Replacements in a nanobody against a bacterial VRR-NUC domain protein

The target was a VRR-NUC domain-containing protein from Bacteria, and the sequence studied may be one domain of it. VRR-NUC domains belong to a family of nuclease-like folds. The binder was a nanobody, a single antibody domain that recognises its target largely through three loops, CDR1 to CDR3. Both chains are numbered sequentially from the first residue shown, not by an antibody scheme.

Target sequence: MLESKIEAKVTEYAKKQGLLVYKFTSPNNKGVPDRIFIYKGNVFFIEFKSARGRFSKLQKFTIEQIKNNSIAVYTVRNVQHGIRIIKNYVDREKLY

Starting nanobody: QVQLQESGGGLVQPGGSLRLSCAASGLTGRIFAASWYRQAPGKERELVATTNALRGTTQYADSVKGRFTISRDNAKNTVSLQMNSLKPEDTAVYYCNLDAHERDGSAMYWGQGTQVTVSS

The predicted pose of the binder on its target:
Amino acid sequence: MLESKIEAKVTEYAKKQGLLVYKFTSPNNKGVPDRIFIYKGNVFFIEFKSARGRFSKLQKFTIEQIKNNSIAVYTVRNVQHGIRIIKNYVDREKLY
Amino acid sequence: QVQLQESGGGLVQPGGSLRLSCAASGLTGRIFAASWYRQAPGKERELVATTNALRGTTQYADSVKGRFTISRDNAKNTVSLQMNSLKPEDTAVYYCNLDAHERDGSAMYWGQGTQVTVSS
């Protein structure tokens, strides 16, 4: 499946669950993750890849910097994986 | 390849205790969040305990508050669930769920489950 289709399906699911989801861009850094997700005090990123998609050096560096600042950056290669991540964040917030 | 190995399940009498463990092997990084889910026959999987170092929180389902304690040992890449004062209603397959920072981004993993049976 194309990574753009994976991205669209996961984004649609997340919005239906009440997450804020924005495309994430930085004009001076093409290595930023594809989407930012915001939900009830949680901020995380998802980078969408096809099953065999690889990371550029700039992507690897940028992801490492974000992780070192205590923000999760998930790599999602299929729709089911992305949906499971979203469901877990929704589930966790039900316990508050 | 990351593998989660759950242990500590079994048969126990009401009022007894069990300690579940979840060991993660093959991780290239550190666990930052951990959860335990359970699923009883004919019921949907439910979250019973979660801890998240990025959010700085630990929370429990109302049905287990005061009886269950989740803990992490990042040096050993393990997560545990101490279950005290067990009730027949706690009978379920218990699943470990972990979020970790890996070399190529963050990842979420699931264990295969361990059976807990609370019966006279």

The structures and the outcomes were both computed: a structure prediction model's view of the interface, not an assay, decided how each mutant was judged.

The site on the target combined helical residues (K60, I63, K67, H81, R84, I85, N88), a strand (V73, Y74, T75) and the neighbouring stretch S70 to A72. R92, E93, L95 and Y96 lay near the end of the chain. It offered positive charge, exposed backbone and modest greasy patches. In the starting nanobody, CDR3 covered the strand and helices, with D99 paired to R92, while R55 in CDR2 paired with E93. Each mutant below was compared with the baseline, meaning the best design so far.

The first mutant combined F32L in CDR1, T57W in CDR2, and E102L and G105K in CDR3. F32 had rested against target A72, T57 had bonded to Y96, and the backbone of E102 had bonded to K67; G105 had made only slight contact with I63, K67 and V73. In the F32L+T57W+E102L+G105K variant, the bond with the target was predicted to be much weaker than in the baseline, which was kept. The model settled on no reliable placement, so new contacts cannot be described. A lysine near K67 would bring like charges together, but the four replacements cannot be separated.

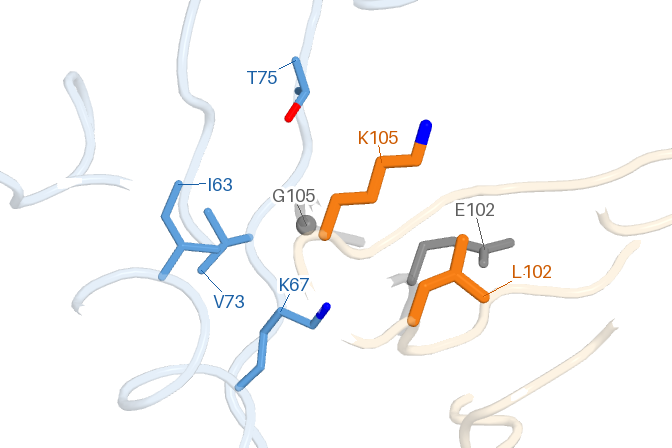
G105K and E102L near target residues I63, K67, V73 and T75, with the old side chains gray, the new ones orange and the target blue. In every panel, a dashed line is a polar contact in that particular model; the description keeps to bonds found in a majority of the models.

The next mutant was S106A in CDR3. The S106 side chain had bonded to the backbone of V73, its own backbone had paired with V73, and it had touched A72, V73 and Y74. The S106A variant was predicted to be a stronger binder than the baseline, and became the new baseline. A106 kept the backbone pairing with V73, extended it to T75, and still touched Y74. One side-chain hydrogen bond was lost, so the gain may reflect a small nonpolar side chain suiting this close contact better than a hydroxyl.

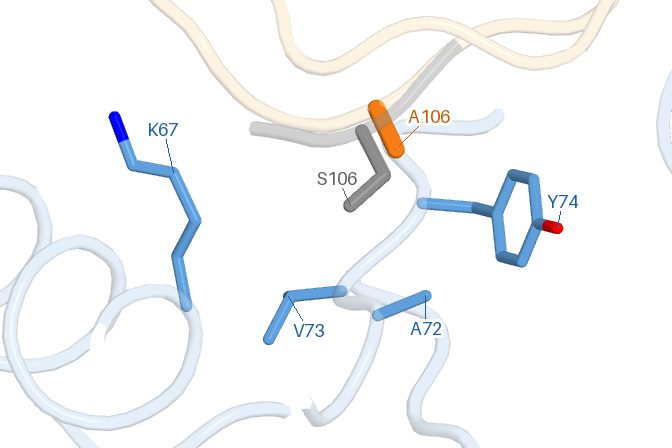
S106A beside target residues K67, A72, V73 and Y74.

F32N, L54F, Q59V and D99L were then tried together. F32 now touched A72 and Y74, L54 in CDR2 lay against S70 and A72, and Q59 lay against L95. D99 bonded to Y74 and formed a salt bridge with R92. The affinity of the F32N+L54F+Q59V+D99L variant for the target was predicted to fall sharply, and the baseline stood. No dependable pose emerged. Leucine cannot replace the charge that D99 offered R92, which may have contributed, though the other three changes are confounded with it.

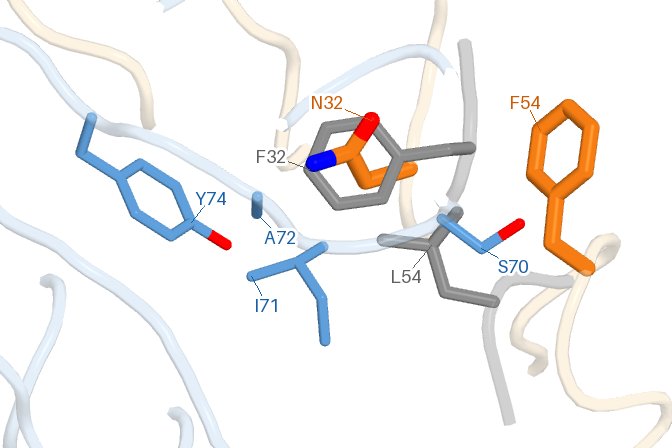
L54F and F32N laid onto the earlier design's pose, near target residues S70, I71, A72 and Y74.

D99R changed that CDR3 position alone, replacing the acid that met Y74 and R92 with a base. In the D99R variant, the bond with the target was predicted to be much weaker than in the baseline, which was retained. The model gave no trustworthy pose. The likely reason is charge: arginine would face R92 with repulsion where aspartate had offered attraction.

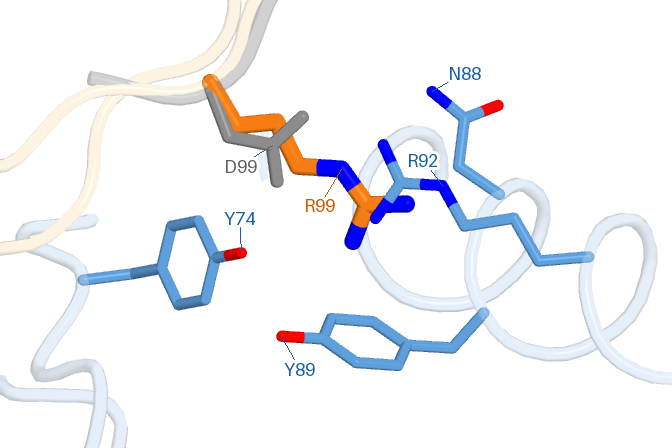
D99R laid onto the earlier design's pose, near target residues Y74, N88, Y89 and R92.

A106V enlarged the small CDR3 residue whose backbone paired with V73 and T75 and whose side chain touched Y74. The A106V variant was predicted to be a far weaker binder than the baseline, so A106 stayed. Again the new contacts could not be read with confidence. Valine is nonpolar too, so its extra bulk is the more likely problem.

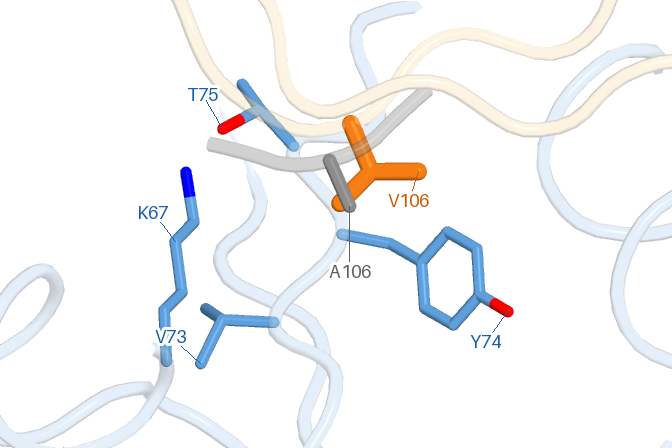
A106V near target residues K67, V73, Y74 and T75.

The next mutant joined D99S, D104N, A106D and A107S, all in CDR3. D99 held R92 and Y74, D104 touched F55 and bonded through its backbone to T75, A106 paired with the strand, and A107 lay lightly near Y74 and H81. The D99S+D104N+A106D+A107S variant's affinity for the target was predicted to decrease greatly, and the baseline was unchanged. D106 gained a salt bridge with K67 and N104 kept its backbone bond, but S99 had only slight contact with Y74 and R92. Losing the charge pair with R92 may have mattered, but the four changes cannot be untangled.

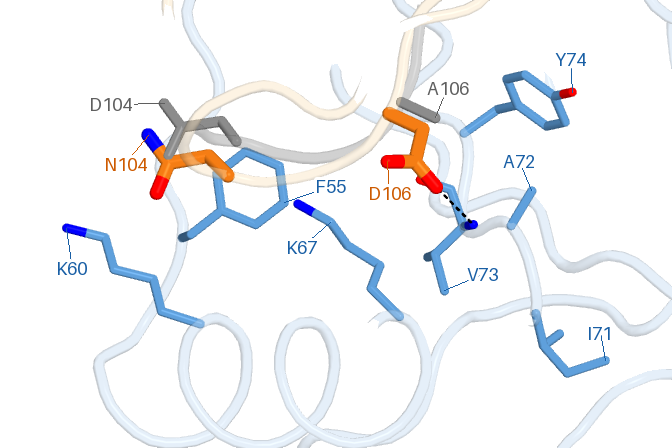
A106D and D104N near target residues F55, K60, K67, I71, A72, V73 and Y74.

F32M replaced the CDR1 aromatic ring that touched A72 and Y74. In the F32M variant, the bond with the target was predicted to be much weaker than in the baseline, and F32 was kept. M32 still reached A72 but not Y74, and Y37 lost its bond to N88. A flexible, non-aromatic chain probably made a poorer partner for Y74.

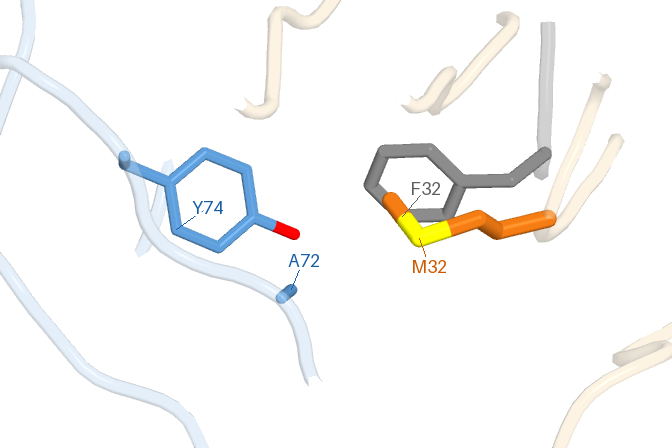
F32M beside target residues A72 and Y74.

A33I, also in CDR1, enlarged a residue that had only brushed R92. The A33I variant was predicted to be a stronger binder than the baseline, and was carried forward. I33 lay against both Y89 and R92, while M108 gained a backbone bond to H81. The larger nonpolar side chain probably filled space that alanine had left empty.

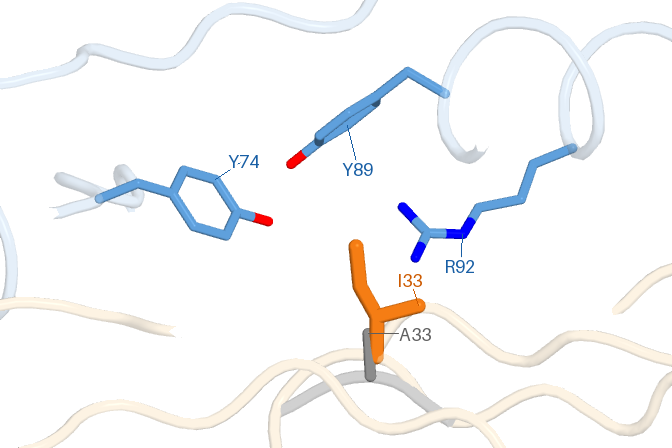
A33I near target residues Y74, Y89 and R92.

R30H, L54Y, H101Y and M108I were introduced together. R30 had no steady contact; L54 lay on S70; H101 lay on K67; M108 touched R84 and I85 and bonded through its backbone to H81. The R30H+L54Y+H101Y+M108I variant's affinity for the target was predicted to increase, making it the new baseline. H30 now reached K67, and Y54 touched S70 and I71. Y101 covered K67 and A72, and its side chain bonded to the backbone of I71 and V73. I108 kept its backbone bond and also touched H81. The added contacts, especially those of Y101, plausibly helped, but the gain belongs to the set.

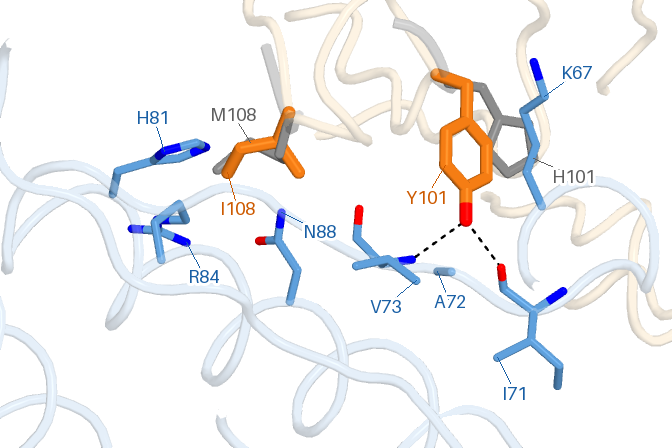
M108I and H101Y near target residues K67, I71, A72, V73, H81, R84 and N88.

A106F put a large ring where alanine touched Y74 and paired with V73 and T75. In the A106F variant, the bond with the target was predicted to be much weaker than in the baseline, which remained in place. F106 touched K67, A72, V73 and Y74, but the backbone pairing with T75 disappeared, as did H30's contact with K67 and I33's with Y89. The ring was probably too bulky for this close approach to the strand.

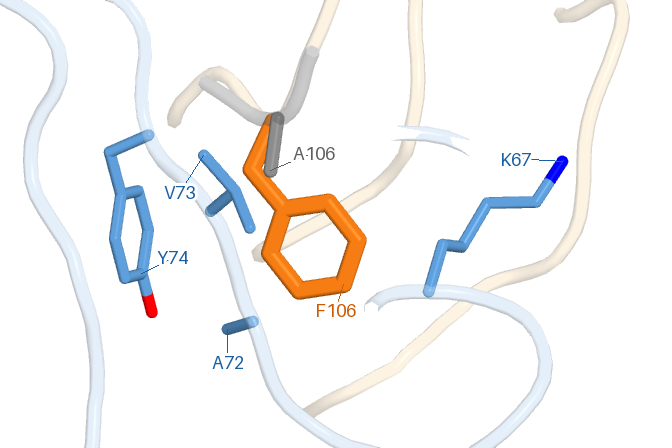
A106F near target residues K67, A72, V73 and Y74.

Y101R replaced the CDR3 tyrosine that covered K67 and A72 and bonded to the backbone of I71 and V73. The Y101R variant was predicted to be a far weaker binder than the baseline, and Y101 was kept. R101 found a salt bridge with E64 and bonds to N68 and the backbone of K67, but lost A72, I71 and V73. Its positive charge beside K67 may have outweighed these new bonds.

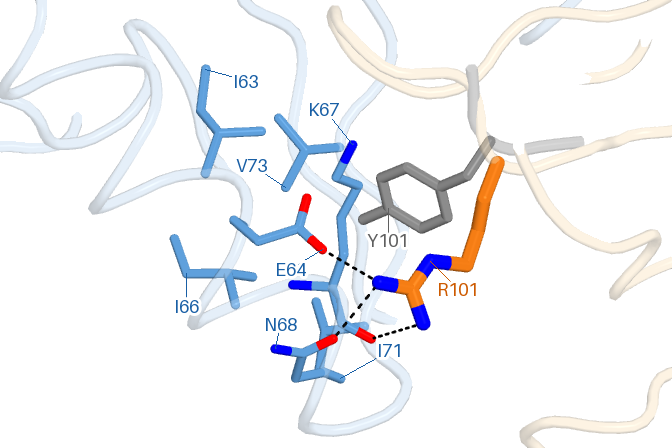
Y101R near target residues I63, E64, I66, K67, N68, I71 and V73.

F32W kept an aromatic ring at the CDR1 position touching A72 and Y74, but a larger one. The F32W variant's affinity for the target was predicted to decrease greatly, so phenylalanine stayed. W32 still touched both residues, while I33 lost Y89 and Y54 lost I71. The direct contacts do not explain the size of the drop; the extra bulk may have disturbed neighbouring residues.

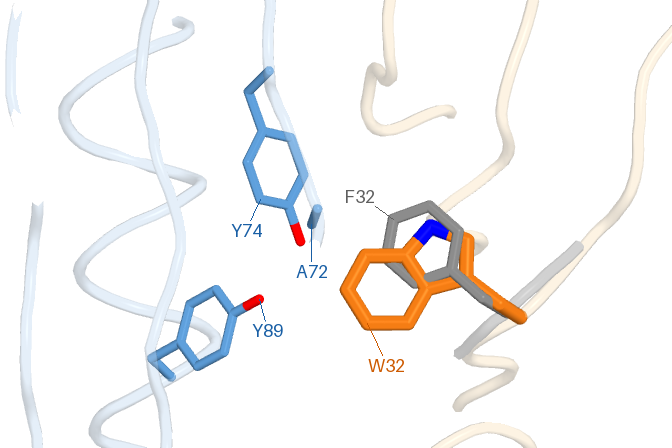
F32W near target residues A72, Y74 and Y89.

Y54V shortened the CDR2 side chain that lay on S70 and I71. In the Y54V variant, the bond with the target was predicted to be weaker than in the baseline, which was retained. V54 only grazed S70, and H30 lost K67, although R55 and Y101 each gained a bond to the target's backbone. The smaller side chain probably covered too little of the surface.

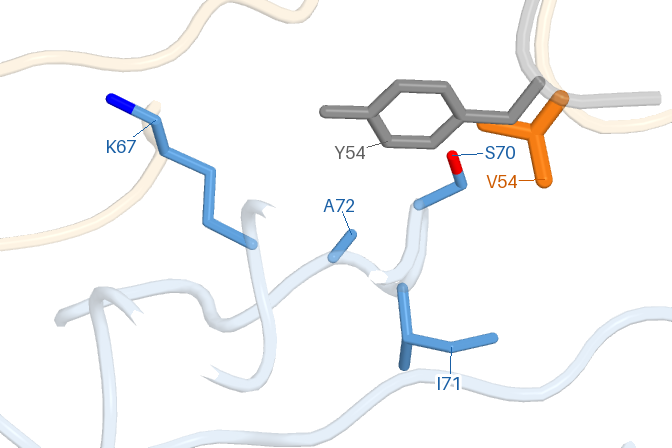
Y54V near target residues K67, S70, I71 and A72.

Y54Q tried a polar chain at the same place, again replacing contacts with S70 and I71. The Y54Q variant was predicted to be a weaker binder than the baseline, so Y54 remained. Q54 touched S70 but not I71, and formed no hydrogen bond in exchange. The loss of the aromatic ring is the likely cause.

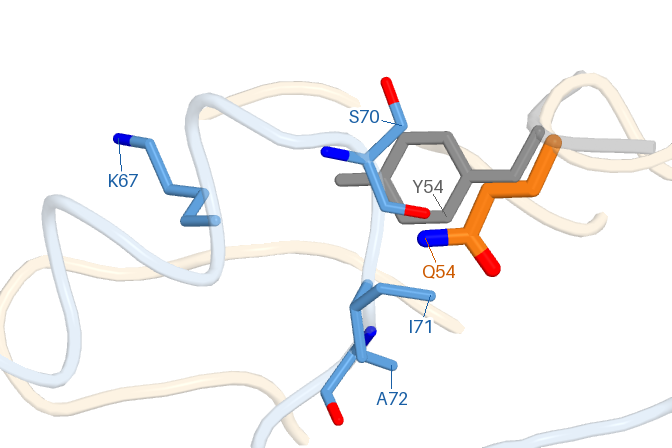
Y54Q near target residues K67, S70, I71 and A72.

A107Q extended a CDR3 residue that had made only light contact with Y74 and H81. The A107Q variant's affinity for the target was predicted to be maintained, and the baseline was not replaced. The Q107 side chain bonded to the backbone of T75, yet brought no clear gain. The cost of burying a polar chain may have offset the new bond.

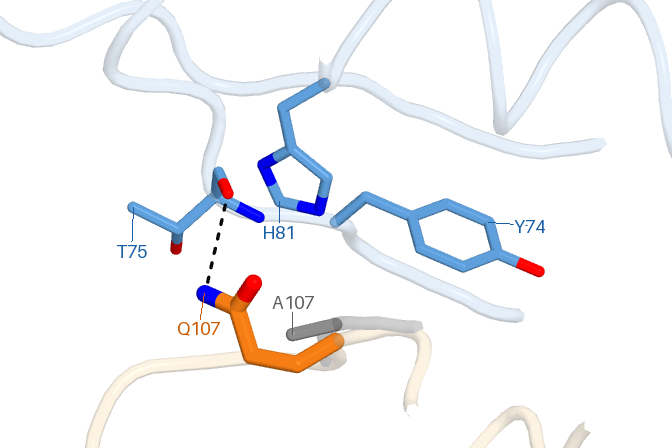
A107Q near target residues Y74, T75 and H81.

D99F replaced the acid that bonded to Y74 and paired with R92 by an uncharged ring. In the D99F variant, the bond with the target was predicted to be much weaker than in the baseline, and D99 was kept. F99 touched N88 and Y89 instead, while H30 lost K67, F32 lost Y74 and I33 lost Y89. Greasy contact probably could not repay the missing charge pair with R92.

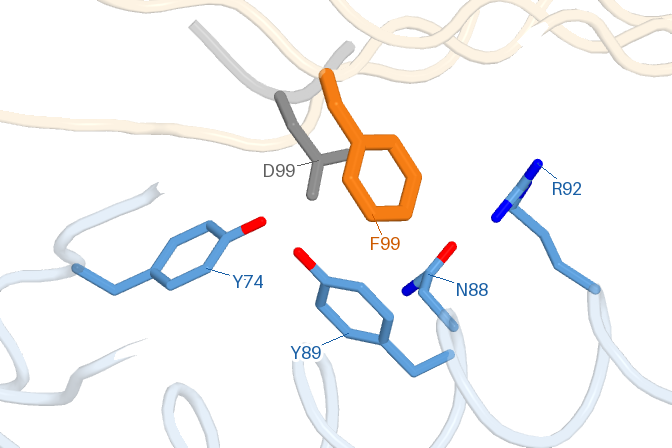
D99F near target residues Y74, N88, Y89 and R92.

D104P changed the CDR3 residue that touched F55 and bonded through its backbone to T75. The D104P variant was predicted to be no different from the baseline in binding, and the baseline stayed as it was. P104 lost the backbone bond but touched K60 and I63 as well as F55. The wider nonpolar contact may have balanced the loss.

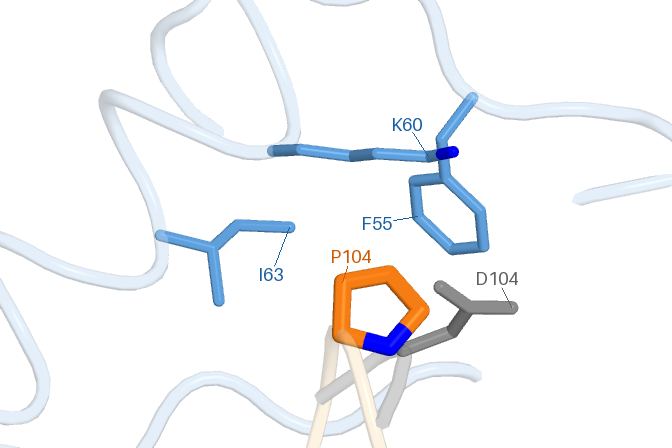
D104P near target residues F55, K60 and I63.

A106S restored the original serine in the improved background, where A106 paired with V73 and T75 and touched Y74. The A106S variant's affinity for the target was predicted to decrease, and alanine was kept. S106 preserved those contacts and added a side-chain bond to the backbone of V73. As the contacts alone would not suggest a loss, the cost of burying the hydroxyl is a reasonable inference.

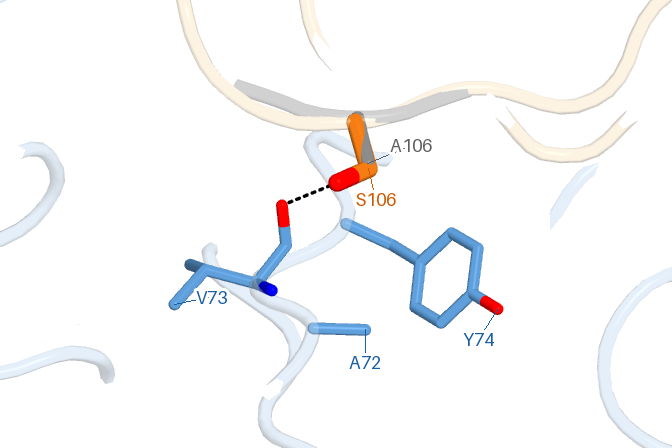
A106S near target residues A72, V73 and Y74.

The best design overall was therefore the one carrying R30H, A33I, L54Y, H101Y, S106A and M108I, predicted to bind far better than the starting nanobody.

Final nanobody: QVQLQESGGGLVQPGGSLRLSCAASGLTGHIFIASWYRQAPGKERELVATTNAYRGTTQYADSVKGRFTISRDNAKNTVSLQMNSLKPEDTAVYYCNLDAYERDGAAIYWGQGTQVTVSS

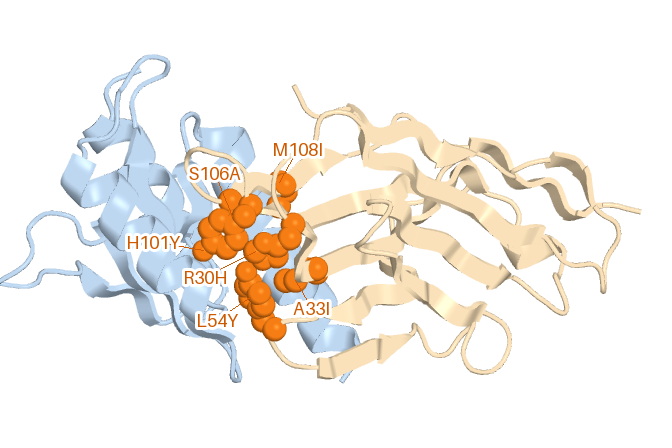
The whole final complex, with the target pale blue, the binder pale orange and the side chains that differ from the start shown as orange spheres.

For this target, the predictions favor a binder whose CDR3 lies along the strand and whose charges answer those of the site. Position 99 needs an acid to meet R92 and Y74: arginine and phenylalanine were each predicted to be much weaker on their own, as were the larger sets containing leucine or serine. Position 106 needs a side chain that is both small and nonpolar; in the predictions serine was weaker, and valine and phenylalanine much weaker. Position 32 favors phenylalanine itself, since methionine and tryptophan both carried a large predicted cost. Position 33 rewards a nonpolar side chain large enough to reach Y89 and R92.

At position 54, tyrosine was preferred to valine or glutamine for covering S70 and I71. At position 101, tyrosine suits K67, A72 and the nearby backbone, and arginine should be avoided. Both tyrosines arrived in a group with H30 and I108, so the separate worth of those two is unknown. Positions 104 and 107 look tolerant, since proline and glutamine there changed little. The broader cautions are to avoid placing an arginine against R92 or K67, to avoid bulk where CDR3 meets the strand, and not to assume that an added hydrogen bond will improve the predicted binding.